# Substitutions in a nanobody against a Bosea TIGR02301 family protein

The target was a TIGR02301 family protein from Bosea: MRLAIVIAFALASPALAQTQTQQNVMTHIARVVALSNKCAALKPNNMILGILMRQHGINLERQPYSDFVVGKGGEYAREIAPLDTAAACAMGRKLYGKAGEKVPDLLRD

The starting nanobody, numbered sequentially along its chain, was: QVQLVETGGGLVQPGGSLRLSCTASGFFFRFFPMTWYRQAPGKQRELVAVIDPFLRTTNYTDSVRGRFTISRDNTKNMVYLQMNSLKPEDTAVYYCNVRRSDSWGQGTQVTVSS

A model of the two together, with the target as the first chain:
């Protein structure tokens, strides 16, 4: 039990390491941006995104946050590349719209 | 606050080349498509070229395809427009912008004339 707790704690410890919560938040930010890049009708909600970044200590202009979020954006951009605009807009509204299934209100018409 | 500074314009003969530069700040440059526009006297601003931030794919308006090349340097927050085989109809003020920004720089004048 103590060894498993130490391993989990060590994964969160270095200043260059990100917490799992920070990685989850940055992954959603990256997906929100990638979707809005494919769907001109949807805009990132910069106010809520800013609040999330401040709450979780994320500074996208500094490493390791900068490379992590751009890497996740590229990953997702490749994944959604086959979608046409209408499908990307529908996905963006479903996942991140006002009642979004992943995180509400990160994308808005 | 978004800030965009265009440089590299000038007077050039038909068939000549110019390379425009754009320095961008006030937003997370690496996330967003960057676009060159141009505006000739008495005309509306028109899209010239766009470059994707993630896939680096490019697209061009038909009148410049094959002659102009958009590129970006994410480490310097810069966007470039290499303009080859310039024609008098390319004469305009050139602007860069980030998608969905209402902020514009002063632009850089390109004049193609004998």
């Amino acid at each position: 039990m103590r060894l498993a707790i130490v391993i989990a704690f060590a994964l969160a410890s270095p200043a260059l390491a990100q917490t799992q919560t920070q990685q989850n938040v940055m992954t959603h930010i990256a997906r929100v941006v990638a979707l809005s890049n494919k769907c001109a009708a949807l805009k990132p909600n910069n106010m809520i995104l800013g609040i999330l970044m401040r709450q979780h200590g994320i500074n996208l202009e500094r490493q390791p946050y900068s490379d992590f979020v751009v890497g996740k954006g590229g990953e997702y951009a490749r994944e959604i590349a086959p979608l046409d605009t209408a499908a990307a807009c529908a996905m963006g509204r479903k996942l991140y719209g006002k009642a979004g299934e992943k995180v509400p209100d990160l994308l808005r018409d | 606050q978004v800030q965009l500074v265009e440089t590299g314009g000038g007077l050039v003969q038909p068939g000549g080349s110019l390379r425009l530069s754009c320095t961008a700040s006030g937003f997370f440059f690496r996330f967003f498509p960057m676009t060159w526009y141009r505006q000739a006297p008495g005309k509306q601003r028109e899209l010239v070229a766009v470059i994707d931030p993630f896939l680096r794919t490019t697209n061009y308006t038909d009148s410049v395809r094959g002659r102009f090349t958009i590129s970006r340097d994410n480490t310097k927050n810069m966007v470039y427009l290499q303009m080859n085989s310039l024609k008098p109809e390319d004469t305009a003020v050139y602007y860069c912008n980030v998608r969905r920004s209402d902020s514009w720089g002063q632009g850089t004048q390109v004049t193609v004339s004998s």

All structures and binding outcomes described here were predicted computationally, not measured.

## Design 1: F28I and L55K

The starting nanobody, the first reference for comparison, received F28I in CDR1 and L55K in CDR2. It had no reliable placement on the target, so the partners of its Phe28 and Leu55 were unknown. With both substitutions applied, predicted binding was reduced. The variant's placement was also uncertain, leaving no contacts to explain the decline.

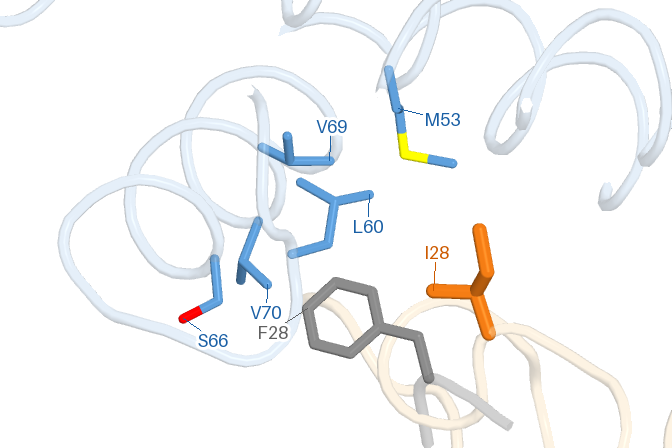
F28I near target Met53, Leu60 and Val70, with the old side chain gray, the new one orange and target residues blue. The close-ups each come from a single predicted structure, whose polar contacts are dashed; the text counts only contacts that most of the models share.

## Design 2: R30Y

R30Y exchanged the positive Arg30 of CDR1, whose contacts were unknown, for an aromatic residue. In this variant, the modelled bond with the target was weaker than in the reference. No dependable binding geometry emerged to show why arginine was preferred.

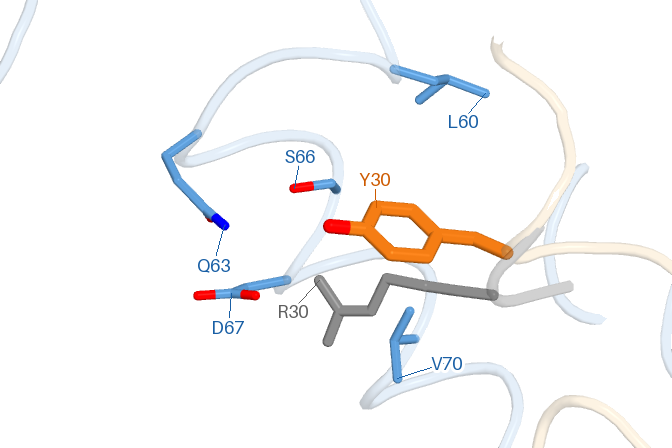
R30Y near target Ser66, Asp67 and Val70.

## Design 3: F28P, R30Y, P33A and L55A

This design replaced Phe28, Arg30 and Pro33 in CDR1 and Leu55 in CDR2, none with established partners. The variant was predicted to be affinity-lowering. Its interface remained unresolved. R30Y, already unfavorable alone, may have contributed, so the other substitutions could not be judged individually.

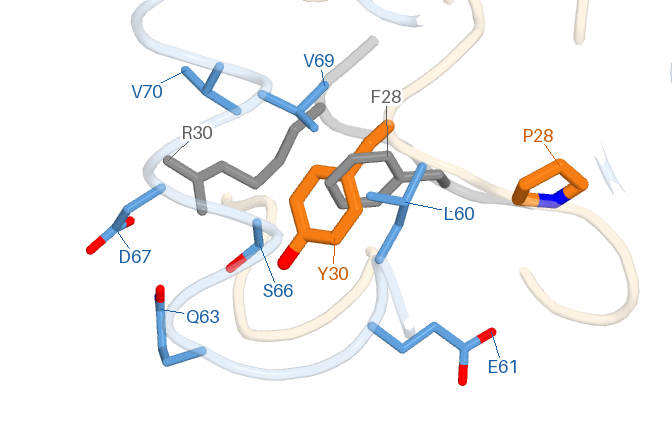
R30Y and F28P near target Leu60, Glu61 and Asp67.

## Design 4: R30V and F31W

In the still unplaced CDR1, Arg30 became a small, branched valine and Phe31 a bulkier tryptophan. Grafting the pair onto the reference loosened its predicted grip on the target. The complex was too uncertain to suggest a cause, and the starting sequence remained the reference.

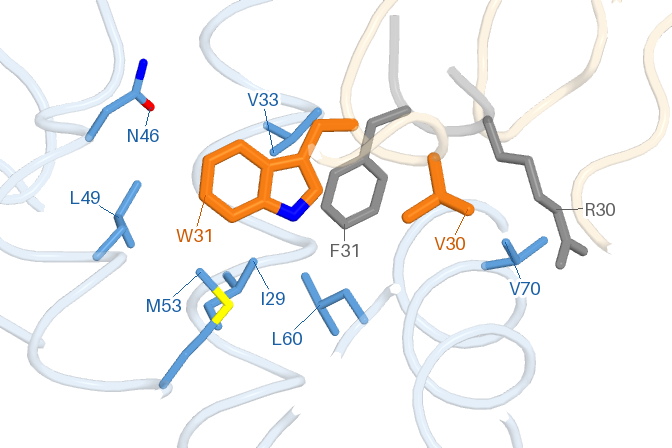
F31W and R30V near target Val33, Leu60 and Val70.

## Design 5: D52E and R100M

D52E lengthened an acidic side chain in CDR2, and R100M removed a positive charge from CDR3. Neither original residue had known contacts. By the model's reckoning, this variant was a stronger binder than the reference, and it took over that role.

The nanobody now had a credible placement, although its Glu52 only grazed target Asn37 and its Met100 found no lasting partner. Such sparse contacts did not explain the gain, and neither substitution could be credited alone.

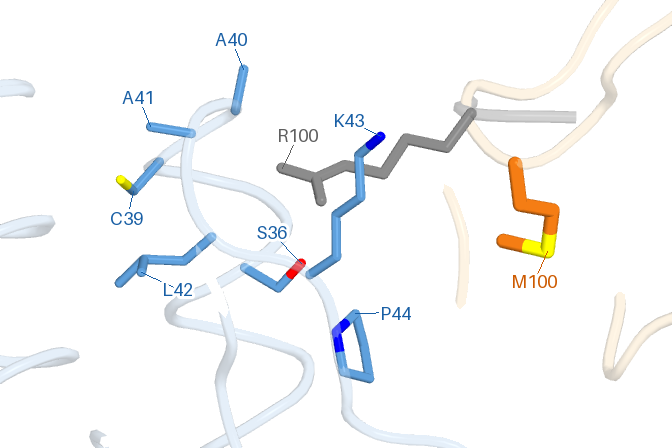
R100M near target Ser36, Ala40 and Lys43.

## Design 6: R30K, F31M, F32Y and F54L

These substitutions altered CDR1 and CDR2. Binder Arg30 had formed a hydrogen bond to target Ser66 and a salt bridge to Asp67 while resting against Val70. Binder Phe31 had lain against target Leu60, Val69 and Val70, with a backbone hydrogen bond to Asn37. Binder Phe32 had brushed target Val33, Asn37 and Pro44, and binder Phe54 had covered target Val33, Ala34, Val70, Gly73 and Gly74.

With all four applied, predicted binding was sharply reduced. The defined placement vanished, suggesting that even conservative replacements can add up to a poor fit.

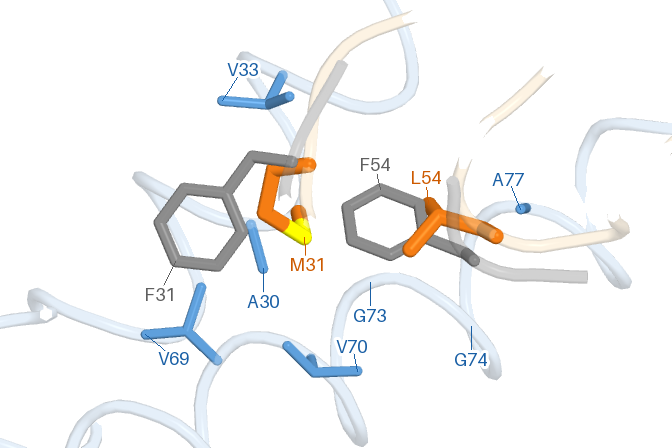
F31M and F54L near target Val33, Val69 and Val70.

## Design 7: P33N, P53G, R99V and M100N

This design changed all three CDRs. Binder Pro33 had rested on target Asn37, which binder Pro53 only skimmed. Binder Arg99 had hydrogen-bonded to target Ser36 and leaned on Ala40, while binder Met100 lacked a stable partner. In the variant, the computed bond with the target was stronger than in the reference, and all four substitutions were carried forward.

Binder Asn33 now hydrogen-bonded to target Asn37, binder Val99 lay against the same residue, and binder Gly53 had no steady contact. Binder Asn100 took over the contacts with target Ser36 and Ala40. Elsewhere, binder Phe27 gained target Met53, binder Phe28 traded target Glu61 for Ile29 and Leu49, and binder Arg30 lost its bridge to target Asp67. Short amide side chains plausibly suited the target's polar Ser36 and Asn37, though no substitution was isolated.

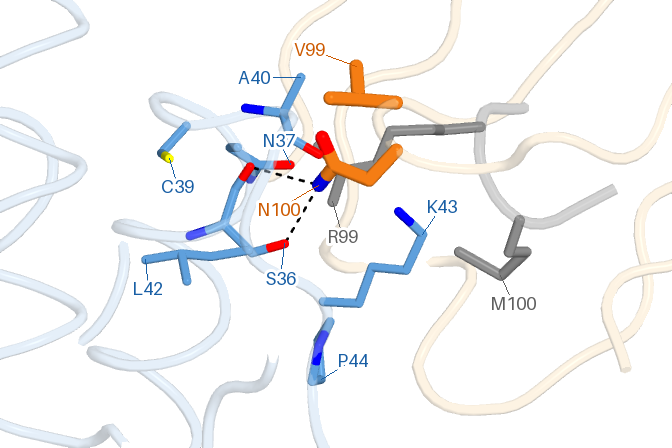
R99V and M100N near target Ser36, Asn37 and Ala40.

## Design 8: F54S

F54S put serine in CDR2 where Phe54 had covered the target's helical residues Val33, Ala34, Val69, Val70, Gly73 and Gly74. The variant was predicted to be strongly affinity-lowering. It could no longer be placed reliably. Glycines leave a shallow hollow on a helix, and a small polar serine probably could neither fill it nor shield the neighboring valines.

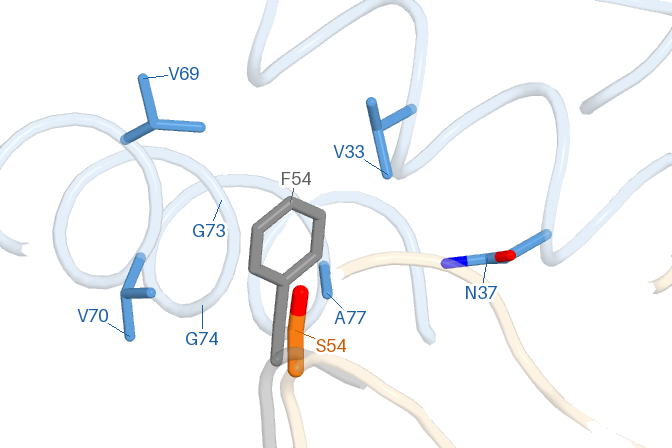
F54S near target Val33, Val70 and Gly73.

## Design 9: F54R

F54R replaced the same ring, seated among target valines and glycines, with arginine. Grafting it onto the reference greatly loosened the modelled grip. Again no trustworthy complex formed. Size alone seemed insufficient, probably because burying a charge against a nonpolar surface is costly.

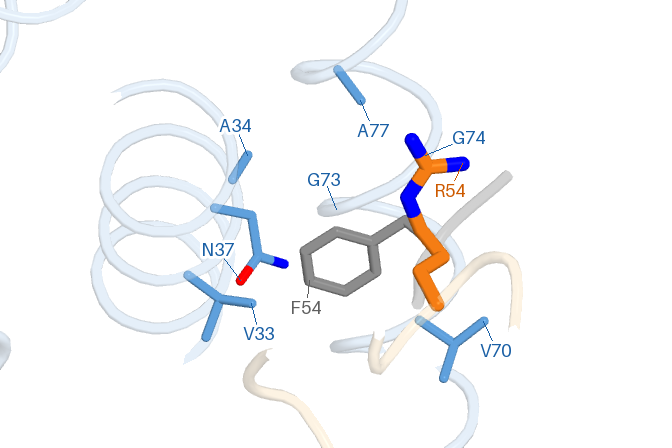
F54R near target Val33, Ala34 and Val70.

## Design 10: R30N, F32P, F54W and L55M

Before these substitutions, binder Arg30 had formed a salt bridge with target Glu61, and binder Phe32 had met target Val33 and Pro44. In CDR2, Phe54 had occupied its nonpolar patch and Leu55 had touched target Ala77. By the model's reckoning, the variant was a far weaker binder than the reference. Its placement became uncertain. The lost charge, a proline-constrained backbone or an oversized tryptophan could each have contributed.

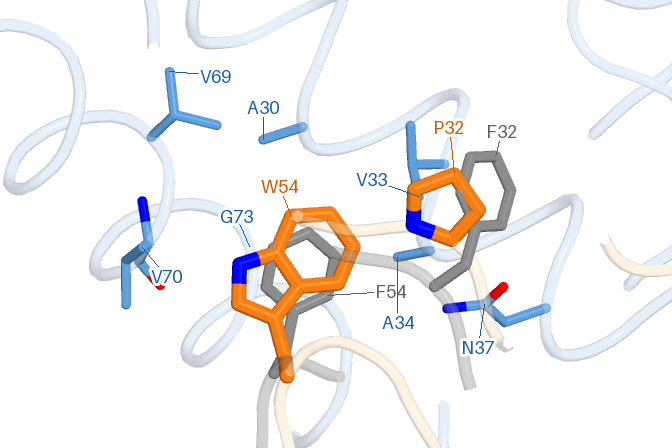
F54W and F32P near target Val33, Asn37 and Val70.

## Design 11: L55F and N100R

L55F enlarged the CDR2 residue lying against target Ala77. N100R replaced the CDR3 asparagine that had hydrogen-bonded to target Ser36 and touched Ala40. With both applied, expected binding was greatly reduced. No clear interface remained. Arginine may have been repelled by nearby target Lys43, or phenylalanine may have crowded the helix.

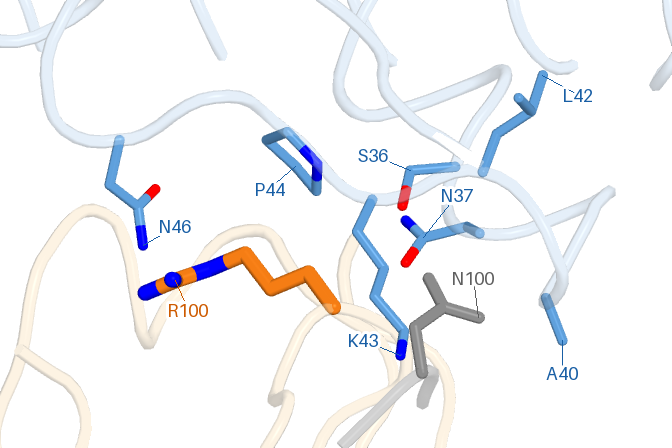
N100R near target Ser36, Ala40 and Lys43.

## Design 12: N33D and N100K

Charged residues replaced binder Asn33 and Asn100, the hydrogen-bond partners of target Asn37 and Ser36, respectively. In this variant, the predicted bond with the target was weaker than in the reference.

Binder Asp33 kept the same contacts, while binder Lys100 hydrogen-bonded to the backbone of target Ser36 and Asn37 and still touched Ala40. The contacts therefore did not explain the decline. One possibility was the greater cost of stripping water from charged groups than from neutral amides.

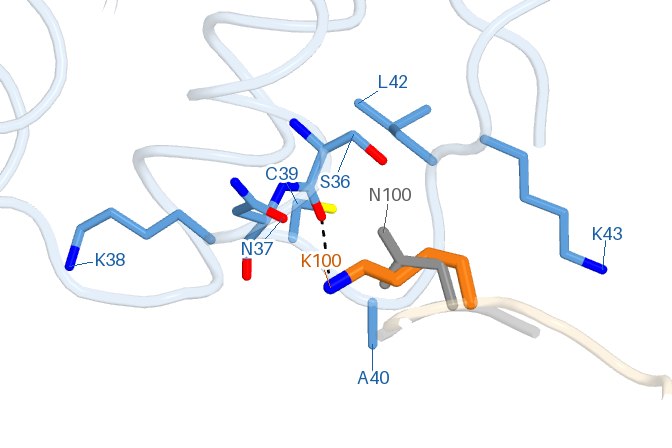
N100K near target Ser36, Asn37 and Ala40.

## Design 13: F27W, F28D, R30K and F54D

Among the residues replaced, binder Phe27 had contacted target Asn46 and Met53, and binder Phe28 had nestled among target Ile29, Leu49, Met53 and Leu60. Binder Arg30 had paired with target Glu61, and binder Phe54 had covered the valine and glycine patch. The variant was computed to be severely affinity-lowering. It lacked a dependable placement, plausibly because aspartates now faced nonpolar surfaces.

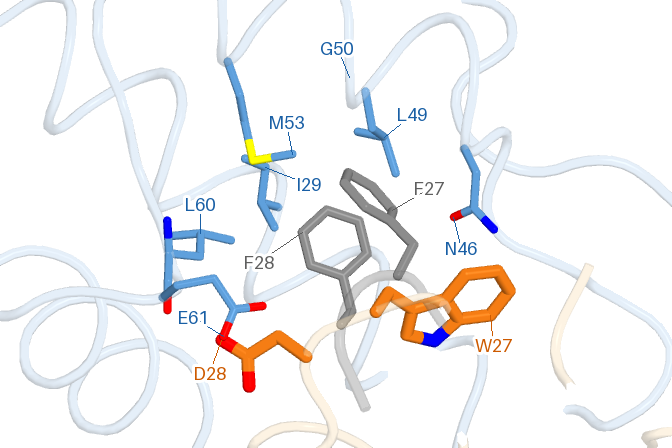
F27W and F28D, with the variant laid onto the earlier design's pose, near target Leu49, Met53 and Leu60.

## Design 14: F27W and F54L

Tryptophan replaced binder Phe27, which had touched target Asn46 and Met53, and leucine replaced binder Phe54 on the helical patch. Grafting both onto the reference left its predicted grip about unchanged, and they were not kept.

Binder Trp27 reached target Leu49, Met53 and Leu60, while binder Leu54 retained only target Val33, Ala34 and Gly73. Binder Phe31 gained target Val33 and Ser66, and binder Phe28 lost target Ile29, Leu49 and Met53. Gains and losses may have balanced. Leucine was thus tolerable here, although design 6 had fared badly with it in different company.

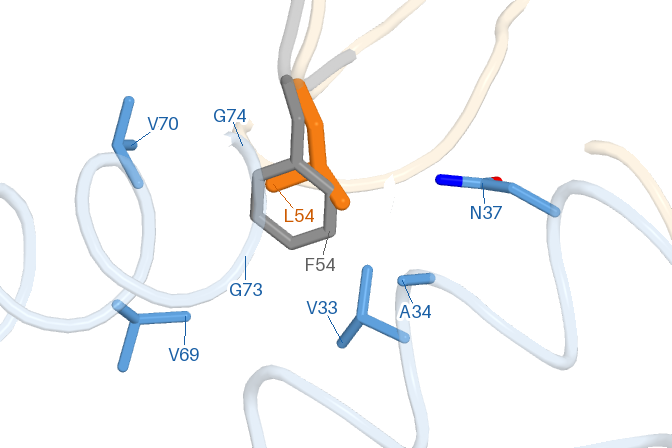
F54L near target Val33, Ala34 and Gly73.

## Design 15: F28P

F28P placed proline in CDR1 where Phe28 had contacted target Ile29, Leu49, Met53 and Leu60. By the model's reckoning, the variant was a stronger binder, and it became the reference.

Binder Pro28 only brushed target Leu60. Binder Phe27 lost target Met53 and binder Arg30 lost its bridge to target Glu61, while binder Val99 gained target Ala40. These contacts hardly accounted for the improvement, but proline may have steadied a useful loop shape. Design 3 had shown no such benefit, perhaps because of its other substitutions or its different background.

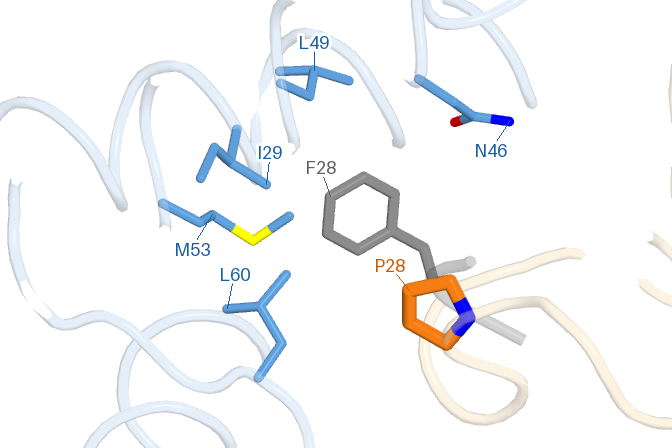
F28P near target Ile29, Leu49, Met53 and Leu60.

## Design 16: M34T

M34T introduced a shorter, more polar residue at a CDR1 position with no persistent target contact. With it applied, predicted binding was reduced. Binder Thr34 also lacked a target partner, so the cause may have been internal, such as poorer support for the loop.

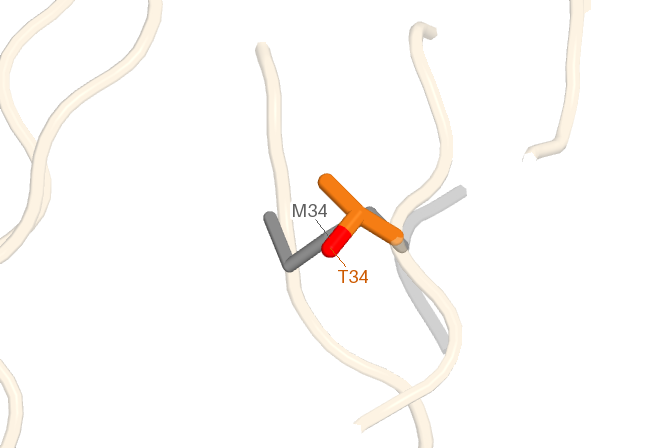
M34T, with no target residue close enough to be drawn.

## Design 17: R56G and S101N

These substitutions replaced Arg56 in CDR2 and Ser101 in CDR3, neither of which had consistently touched the target. In the variant, the modelled bond with the target was stronger than in the reference, and both were kept. Neither new residue engaged the target steadily, so any explanation, such as altered loop flexibility or net charge, remained speculative.

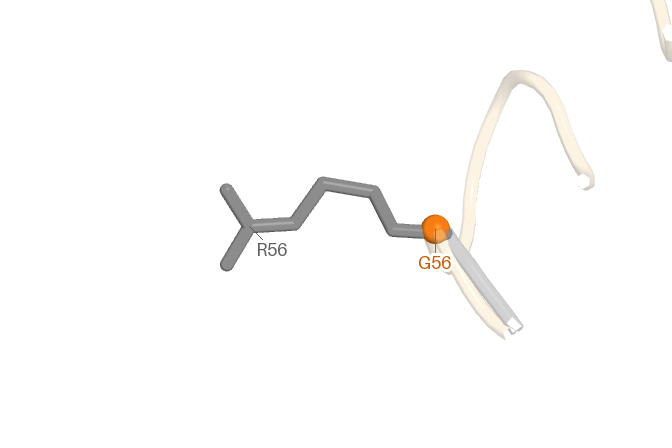
R56G, with no target residue close enough to be drawn.

## The resulting nanobody

Design 17 was the best overall and was predicted to bind far better than the start. It carried F28P, P33N, D52E, P53G, R56G, R99V, R100N and S101N.

Its sequence was: QVQLVETGGGLVQPGGSLRLSCTASGFPFRFFNMTWYRQAPGKQRELVAVIEGFLGTTNYTDSVRGRFTISRDNTKNMVYLQMNSLKPEDTAVYYCNVVNNDSWGQGTQVTVSS

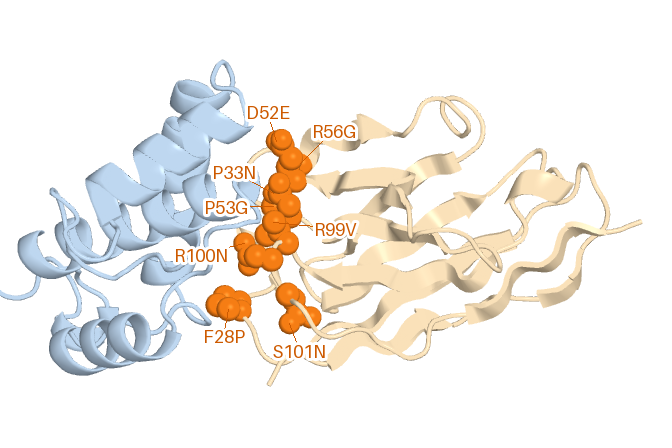
The whole final complex, with the target pale blue, the binder pale orange and side chains that differ from the start as orange spheres.

## What the predictions favored

The predictions favored hydrophobic side chains over the target's nonpolar surface. Binder Phe54 covered target Val33, Ala34, Val69, Val70, Gly73 and Gly74, with binder Leu55 alongside on target Gly74, Ala77 and Arg78. Binder Phe31 lay against target Leu60, Val69 and Val70, and binder Phe32 against target Val33 and Pro44.

Around target Ser36, Asn37 and Ala40, they favored compact, neutral binder residues: Asn33 and Asn100 for hydrogen bonds and Val99 for packing. Charges fitted where they had partners, with binder Arg30 again bridging to target Asp67 and binder Asp102 to target Lys43. Binder Pro28 and Met34 were preferred despite little or no contact, possibly for loop shape.

The clearest things to avoid were a small polar or charged residue at binder position 54 and threonine at 34. Adding charges at 33 and 100 and replacing Arg30 were also disfavored, though that evidence came mostly from combined substitutions.